A binder for this site had to cover a mixed surface: aromatic and aliphatic side chains that favor burial, interspersed with lysines, arginines and glutamates that need water or a polar partner. The target was a PIN domain-containing protein from Methanomicrobia, and its sequence here may represent only one domain.

Target sequence: MIYRRRKGMIIFDASSIIYLLREAYFPRAFGISKKHGYDLAITEKVYDELEKNPETFNLLNSCKDFLVIHNVDEQCISRISKRYPWLHEGEISVLCACMEKEKSGENYKCIINEIAEQLSSRFGIKANGTIDLLLGQRE

The starting design was a 64-residue minibinder that met the target with two helices.

Starting sequence: SLERDLLRQLRAIEESYQAIIDFIREDAGGNLSEEQEADIEELRRLMEQLMEAAIRRYERLRRQ

This is the structural model for those sequences.
Amino acid sequence: MIYRRRKGMIIFDASSIIYLLREAYFPRAFGISKKHGYDLAITEKVYDELEKNPETFNLLNSCKDFLVIHNVDEQCISRISKRYPWLHEGEISVLCACMEKEKSGENYKCIINEIAEQLSSRFGIKANGTIDLLLGQRE
Amino acid sequence: SLERDLLRQLRAIEESYQAIIDFIREDAGGNLSEEQEADIEELRRLMEQLMEAAIRRYERLRRQ
Repeated sequence: MIYRRRKGMIIFDASSIIYLLREAYFPRAFGISKKHGYDLAITEKVYDELEKNPETFNLLNSCKDFLVIHNVDEQCISRISKRYPWLHEGEISVLCACMEKEKSGENYKCIINEIAEQLSSRFGIKANGTIDLLLGQRE
Repeated sequence: SLERDLLRQLRAIEESYQAIIDFIREDAGGNLSEEQEADIEELRRLMEQLMEAAIRRYERLRRQ
């Protein structure tokens, strides 16, 4: 494993990463991000969703050197799932990963689909990675 | 709808590439190096290529 200096992370939901990989995979763009110290990541739950489809699994394998699989606290997933039962587990896991980064003070951006984006704006969460996660700041 | 799916795809592409660009600019603090400027321009060019490909696919599917 190659040591690297991490300056930030961009966390994608399933639909967003699929759109990037399916149309014309641009390893140059992922390479540029990595060169500047910005990890491109999906959550373990998103990875599990994409693994079920052979096409998306093949796409994931083609970019495995550039994509980080971010583990997420199951307690956070359970808590958010109870509060927002209409969200899919993949979406919840991305929100949880971003909330963890916000709480830790780590630099991050969040790329989520329109449904989760609409919910995040109700709580003051900017869906494209600028984070004021009021959801995570509520008592 | 086919049009709504295209708009979602274009938004995801733009947001993803803009996030990388935004990180580079934030790290630079307003003073972009030549390398950072070139990388940002390359990212924009790649983003445009991806969005055009998505539009062409939409136009092909719409004719069916």

All structures and binding outcomes described here were computed by a predictive model, and none was measured in a laboratory. Replacements always refer to the binder, and each trial was built on and compared with the best design so far.

## Trial 1: Positions 19, 42 and 46

Ala19Val + Glu42Arg + Leu46Pro was computed to be unfavorable and was discarded. The binder shifted, Val19 lost alanine's contact with target Ile10, and Arg42 gave up a salt bridge to target Arg28. Position 46 moved from target Arg28 and Ala29 to Glu23. Charge repulsion and proline's tendency to disrupt helices were both plausible causes.

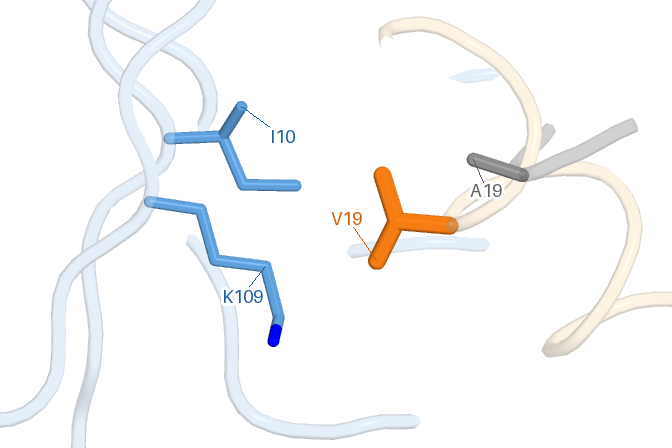
Ala19Val near target Ile10 and Lys109, with the old binder overlaid on the new pose, the old side chain gray, the new one orange and target residues blue. Each close-up shows one of several predicted models, with close polar atoms joined by dashes; the description keeps to bonds found in a majority of the models.

## Trial 2: Position 16

Ser16Thr left predicted affinity about the same, so serine stayed. Threonine preserved the contacts with target Phe12 and Leu20 and also reached Phe26. This hydrophobic patch apparently had room for an extra methyl group without rewarding it.

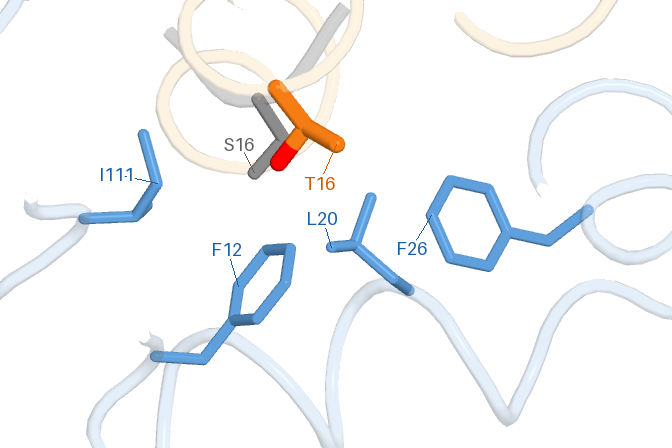
Ser16Thr among target Phe12, Leu20, Phe26 and Ile111.

## Trial 3: Positions 7, 23 and 49

Leu7Arg + Phe23Asn + Gln49Met was predicted to bind more tightly, and all three were carried forward. Positions 7 and 49, previously without steady partners, now met target Leu135 and Tyr25, respectively.

Binder Phe23 had spread across target Gly8 to Ile10, Tyr38 and Asn107 to Lys109. The smaller Asn23 kept only Tyr38 and Lys109, but hydrogen-bonded to the lysine. An amide may have suited this partly polar spot, although the gain could not be assigned to any single replacement.

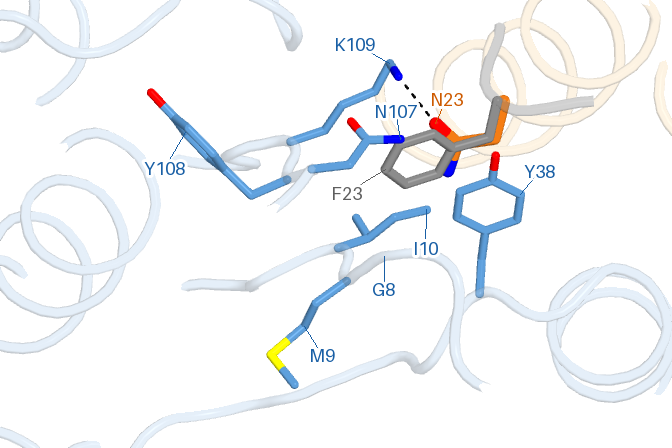
Phe23Asn beside target Gly8 to Ile10, Tyr38 and Asn107 to Lys109.

## Trial 4: Positions 14, 24 and 57

With Glu14Tyr + Ile24Arg + Arg57Ser, predicted affinity fell sharply, and the set was dropped. Previously, Glu14 had rested against target Ile131, Ile24 against target His36, and Arg57 had paired with target Glu23. The variant could not be placed reliably, leaving no new contacts to explain the loss.

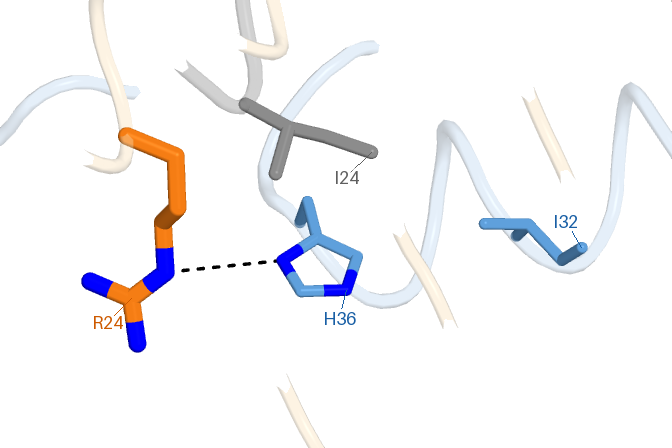
Ile24Arg near target Ile32 and His36.

## Trial 5: Position 5

Asp5Tyr was inferior by the score and was not kept. Aspartate had only grazed target Tyr19, whereas tyrosine lay against it, but binder Met51 lost contact with target Leu134. The added aromatic contact may have cost some fit elsewhere.

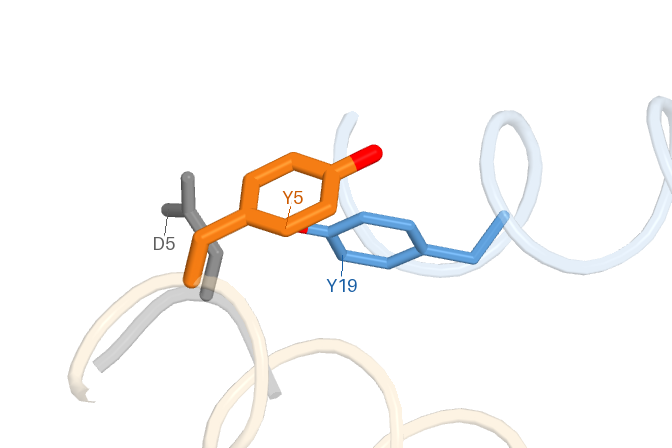
Asp5Tyr next to target Tyr19.

## Trial 6: Position 23

Asn23Gly was predicted to bind far more weakly, so asparagine remained. Glycine lost the hydrogen bond to target Lys109 and most contact with it and Tyr38. Contacts with target Phe26, Ile131 and Leu135 also vanished. Removing the amide probably loosened an anchor, and glycine's flexibility may have weakened the helix.

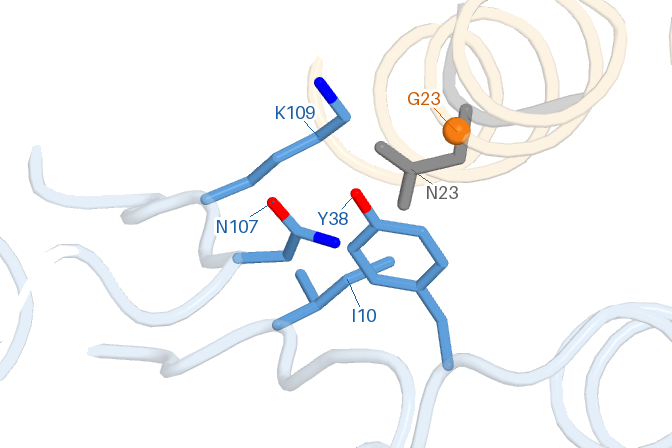
Asn23Gly with target Ile10, Tyr38, Asn107 and Lys109.

## Trial 7: Position 19

Ala19Glu was computed to be strongly unfavorable and was rejected. Alanine had fitted against target Ile10 and Lys109, while the variant had no dependable binding arrangement. Despite the nearby lysine, the space was probably too tight or too nonpolar for glutamate.

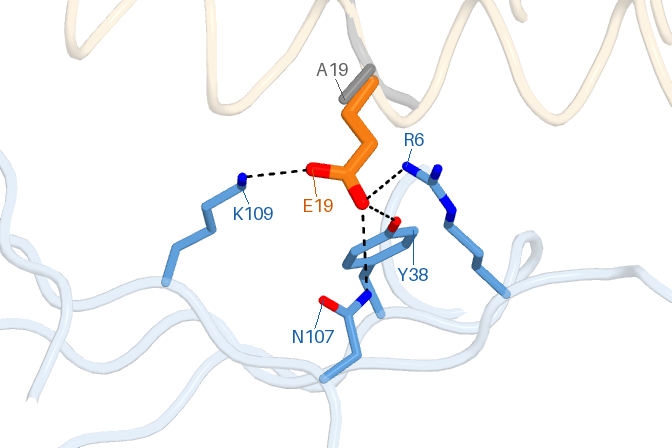
Ala19Glu near target Arg6, Tyr38, Asn107 and Lys109, with the old binder superimposed on the new pose.

## Trial 8: Position 42

Glu42Gln was about equal by the score and was not adopted. Glutamine stayed against target Ile32 but lost the salt bridge to target Arg28, suggesting that this ion pair contributed little. Surface salt bridges often gain little over leaving both charges in water.

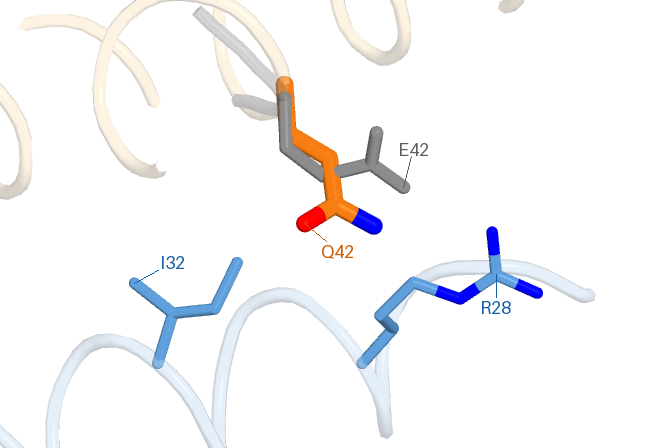
Glu42Gln beside target Arg28 and Ile32.

## Trial 9: Positions 8, 23 and 55

Arg8Glu + Asn23Arg + Ile55Val was far inferior by the score and was discarded. Arg8 had contacted target Tyr19, Asn23 had engaged target Tyr38 and Lys109, and Ile55 had lacked a steady partner. The new placement was too uncertain to interpret. Losing binder Asn23 was a reasonable suspect given the glycine result, but was not isolated here.

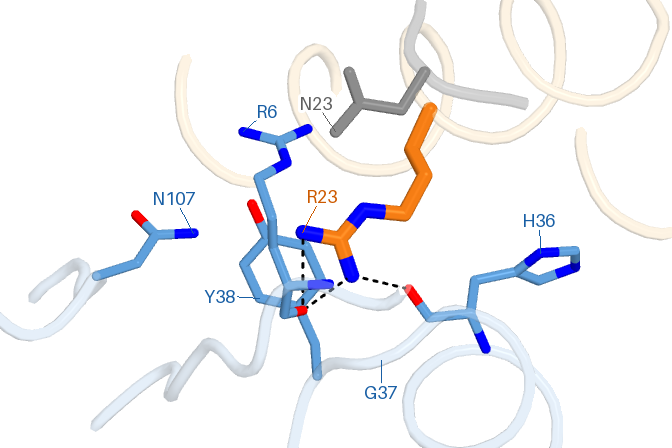
Asn23Arg near target His36, Gly37, Tyr38 and Asn107, with the old binder overlaid on the new pose.

## Trial 10: Position 16

Ser16Tyr made predicted affinity fall steeply, and serine was retained. Tyrosine kept target Phe12 and traded Leu20 for Ile10 and Phe26, while the binder shifted and lost contacts with target Glu114, Ile131 and Leu135. Since threonine had been tolerated, the ring probably exceeded the available space and displaced the helix.

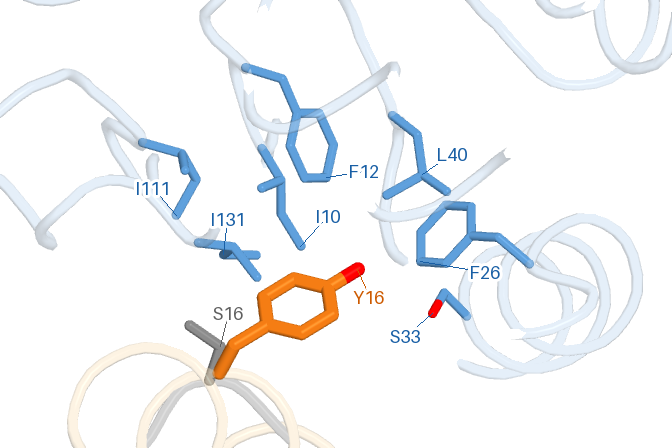
Ser16Tyr among target Ile10, Phe12, Phe26 and neighbors, with the old binder aligned to the new pose.

## Trial 11: Position 23

Asn23Gln was predicted to bind much more weakly and was dropped. Glutamine still touched target Tyr38 and Lys109, adding Ile10 and a backbone hydrogen bond with Tyr38. However, the hydrogen bond to Lys109 disappeared, and binder Tyr17 and Ile20 lost target Phe26 and Ala29, respectively. With only one methylene added, the amide's precise reach seemed to matter.

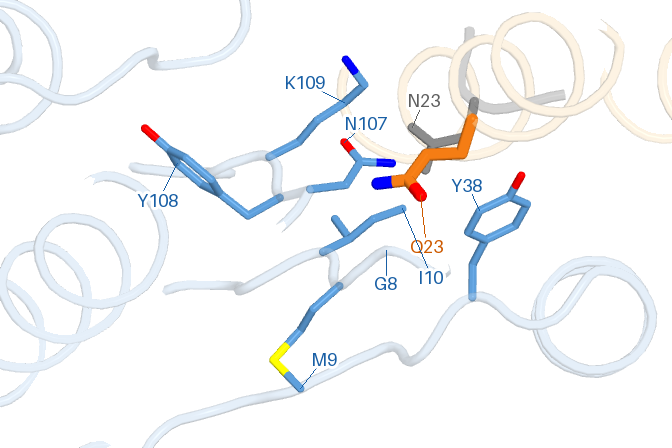
Asn23Gln beside target Gly8 to Ile10, Tyr38 and Asn107 to Lys109.

## Trial 12: Positions 7, 9 and 17

Arg7Ile + Gln9Arg + Tyr17Val was computed to be roughly neutral and was not kept. The binder adopted a different pose, in which Arg9 left target Tyr19, formed a salt bridge with target Asp13 and hydrogen-bonded to target Ser15 and Ser16. Ile7 lost target Leu135, and Val17 lost target Ala29 and only skimmed Phe26. Gains and losses may have cancelled.

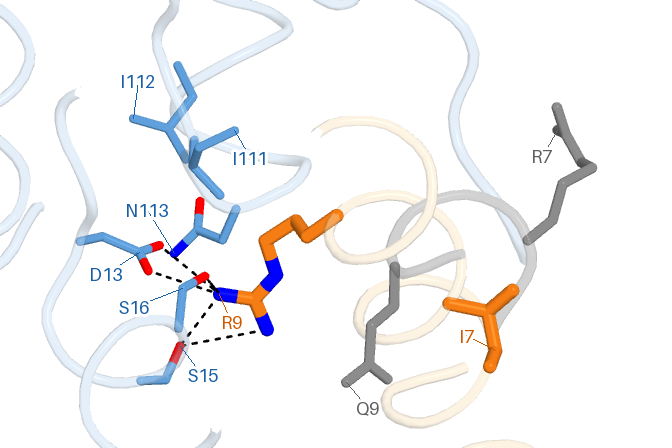
Gln9Arg and Arg7Ile with target Asp13, Ser15, Ser16 and Ile111 to Asn113, the old binder overlaid on the new pose.

## Trial 13: Position 15

With Glu15Leu, predicted affinity rose, and this became the best design so far. Glutamate had lain against target Ile111, Gly129 and Ile131, close to the like charge of target Glu117. Leucine contacted target Ile111 and Asn128. It probably helped by relieving repulsion and presenting a hydrocarbon to the isoleucine. Elsewhere, binder Gln9 gained a hydrogen bond to target Glu23, while binder Arg7 lost target Leu135 and binder Arg11 lost its bridge to Glu117.

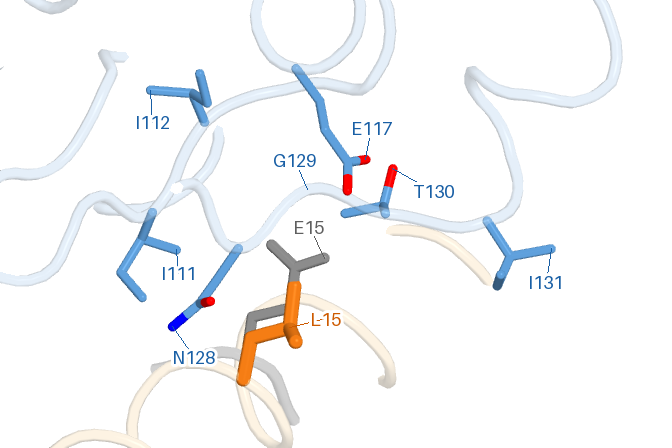
Glu15Leu near target Ile111, Glu117 and Asn128 to Ile131.

## Trial 14: Positions 17, 36 and 46

Tyr17Leu + Gln36Ser + Leu46Trp was computed to be highly unfavorable and was rejected. Trp46 added target Ala29 and Ile32 to leucine's contacts with Tyr25 and Arg28. Leu17 largely withdrew from target Ala29, and binder position 36 stayed peripheral. The pose shifted, separating binder Ser16 from target Phe12 and binder Ala19 from target Ile10. Tryptophan may have acted as a wedge, though it was not tested alone.

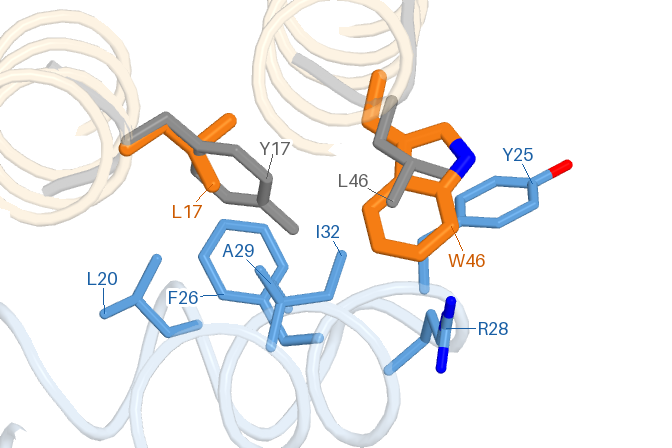
Leu46Trp and Tyr17Leu with target Tyr25, Phe26, Arg28, Ala29 and Ile32.

## Trial 15: Position 9

Gln9Glu hardly changed predicted affinity, so glutamine stayed. Both residues contacted target Tyr19, but glutamate exchanged a hydrogen bond to target Glu23 for a salt bridge to target Arg22, apparently an even trade.

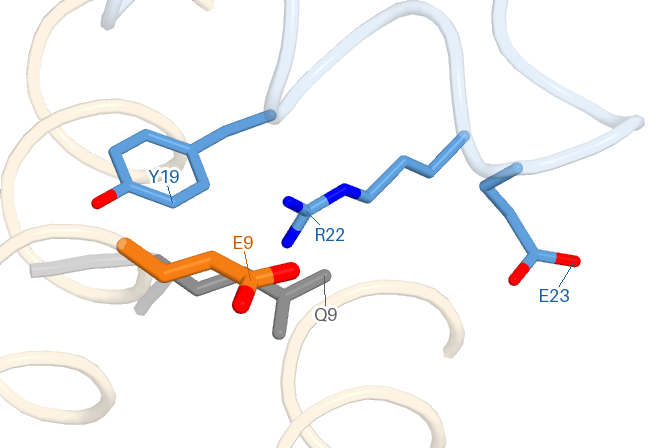
Gln9Glu beside target Tyr19, Arg22 and Glu23.

## Trial 16: Position 50

Leu50His was superior by the score and was carried forward. Histidine retained leucine's contacts with target Glu23 and Tyr25, reached Leu20 and hydrogen-bonded to Glu23. A ring that can both pack and donate a hydrogen bond plausibly suited this boundary between nonpolar and acidic surface. Binder Asp5 and Gln9 also gained polar contacts with target Arg22, while binder Arg57 lost its bridge to Glu23.

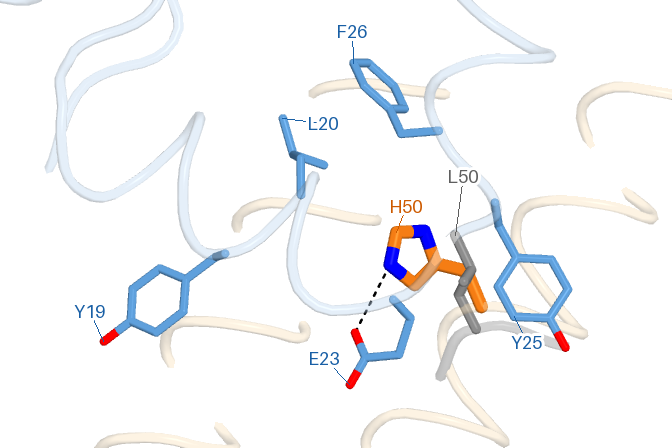
Leu50His among target Tyr19, Leu20, Glu23, Tyr25 and Phe26.

## Trial 17: Position 54

Ala54Asp was roughly level by the score and was not adopted. Alanine had scarcely reached target Glu23, and aspartate brought a like charge near it. Binder Asp5 lost target Tyr19 and Arg22, while binder Tyr17 gained a hydrogen bond to the backbone of target Phe26. These contacts did not clearly explain the tolerance.

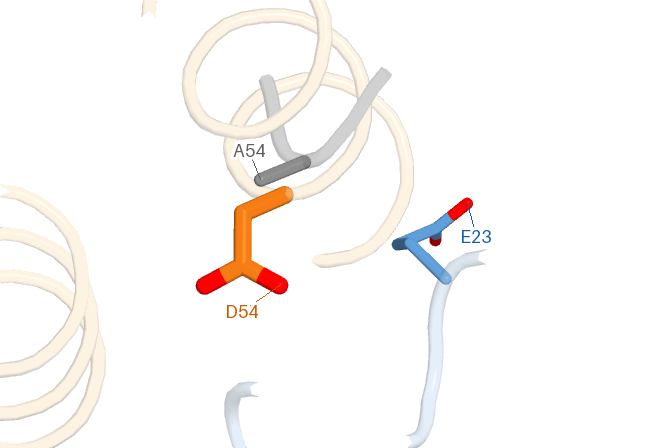
Ala54Asp near target Glu23.

## Trial 18: Position 26

Glu26Lys was predicted to bind about as tightly, and glutamate remained. A salt bridge to target Lys109 gave way to a glancing contact with target Asn107. Tolerance of a full charge reversal suggested that this ion pair was dispensable.

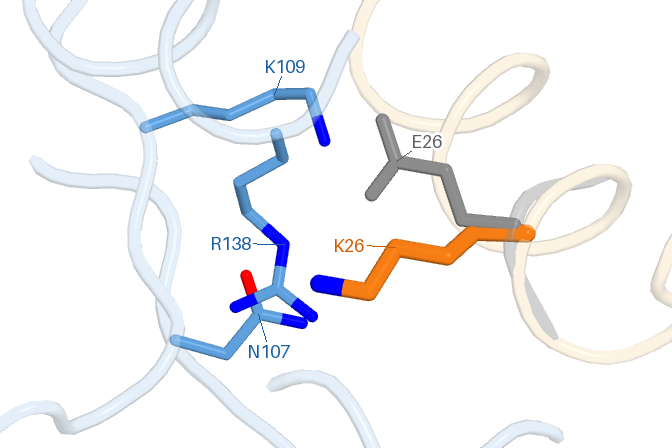
Glu26Lys with target Asn107, Lys109 and Arg138.

## Trial 19: Position 8

Arg8Ala was computed to be about neutral, so arginine stayed. Alanine still met target Tyr19, implying that this contact needed neither arginine's length nor its charge.

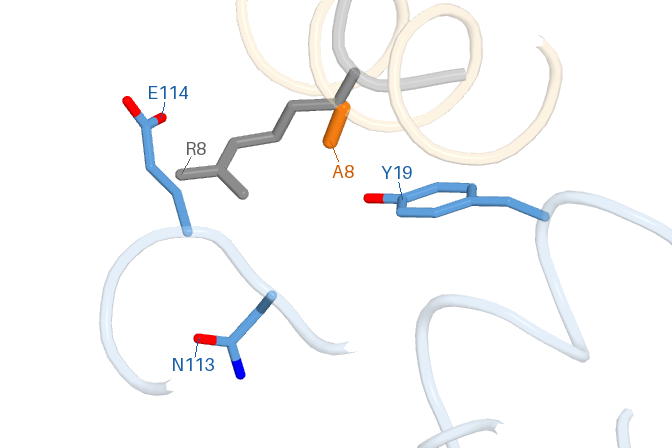
Arg8Ala near target Tyr19, Asn113 and Glu114.

## The final design

The overall best design came from trial 16 and carried Leu7Arg + Glu15Leu + Phe23Asn + Gln49Met + Leu50His. It was predicted to bind far more tightly than the starting design, with a confidently modelled interface.

Final sequence: SLERDLRRQLRAIELSYQAIIDNIREDAGGNLSEEQEADIEELRRLMEMHMEAAIRRYERLRRQ

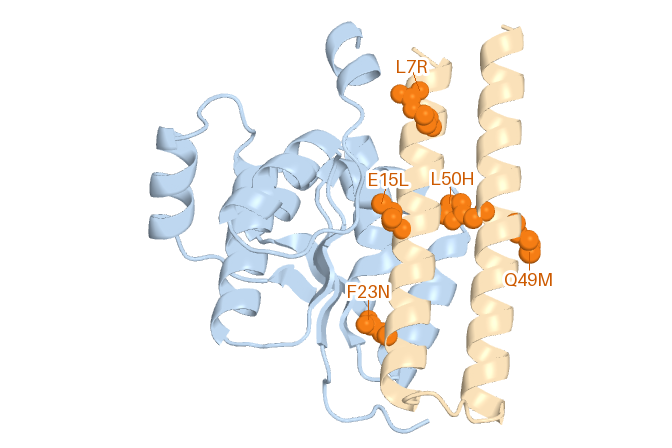
The whole final complex, with the target pale blue, the binder pale orange and side chains that differ from the start as orange spheres.

## What this target wanted from a binder

The predictions favored a first helix with small side chains where it lay close to the target: serine or threonine at binder position 16, against target Phe12, Leu20 and Phe26, and alanine at 19, against target Ile10. Binder Tyr17, Ile20 and Leu43 covered the surface around target Ala29, though none was tested alone.

Around this core, the favored residues were leucine at 15 against target Ile111, asparagine at 23 hydrogen-bonding to target Lys109, and histidine at 50 spanning target Leu20, Glu23 and Tyr25. Binder Arg7 and Met49 arrived together with Asn23, so their own value remained unresolved, and of those two only Met49 still touched the target. Charges at binder positions 8, 9, 26, 42 and 54 could be altered individually with little computed effect.

The predictions argued against a large ring at 16, tyrosine at 5, glutamate at 15 or 19, and removing or lengthening the side chain at 23. Proline and tryptophan at 46 were also suspect, although both were tried only in combinations.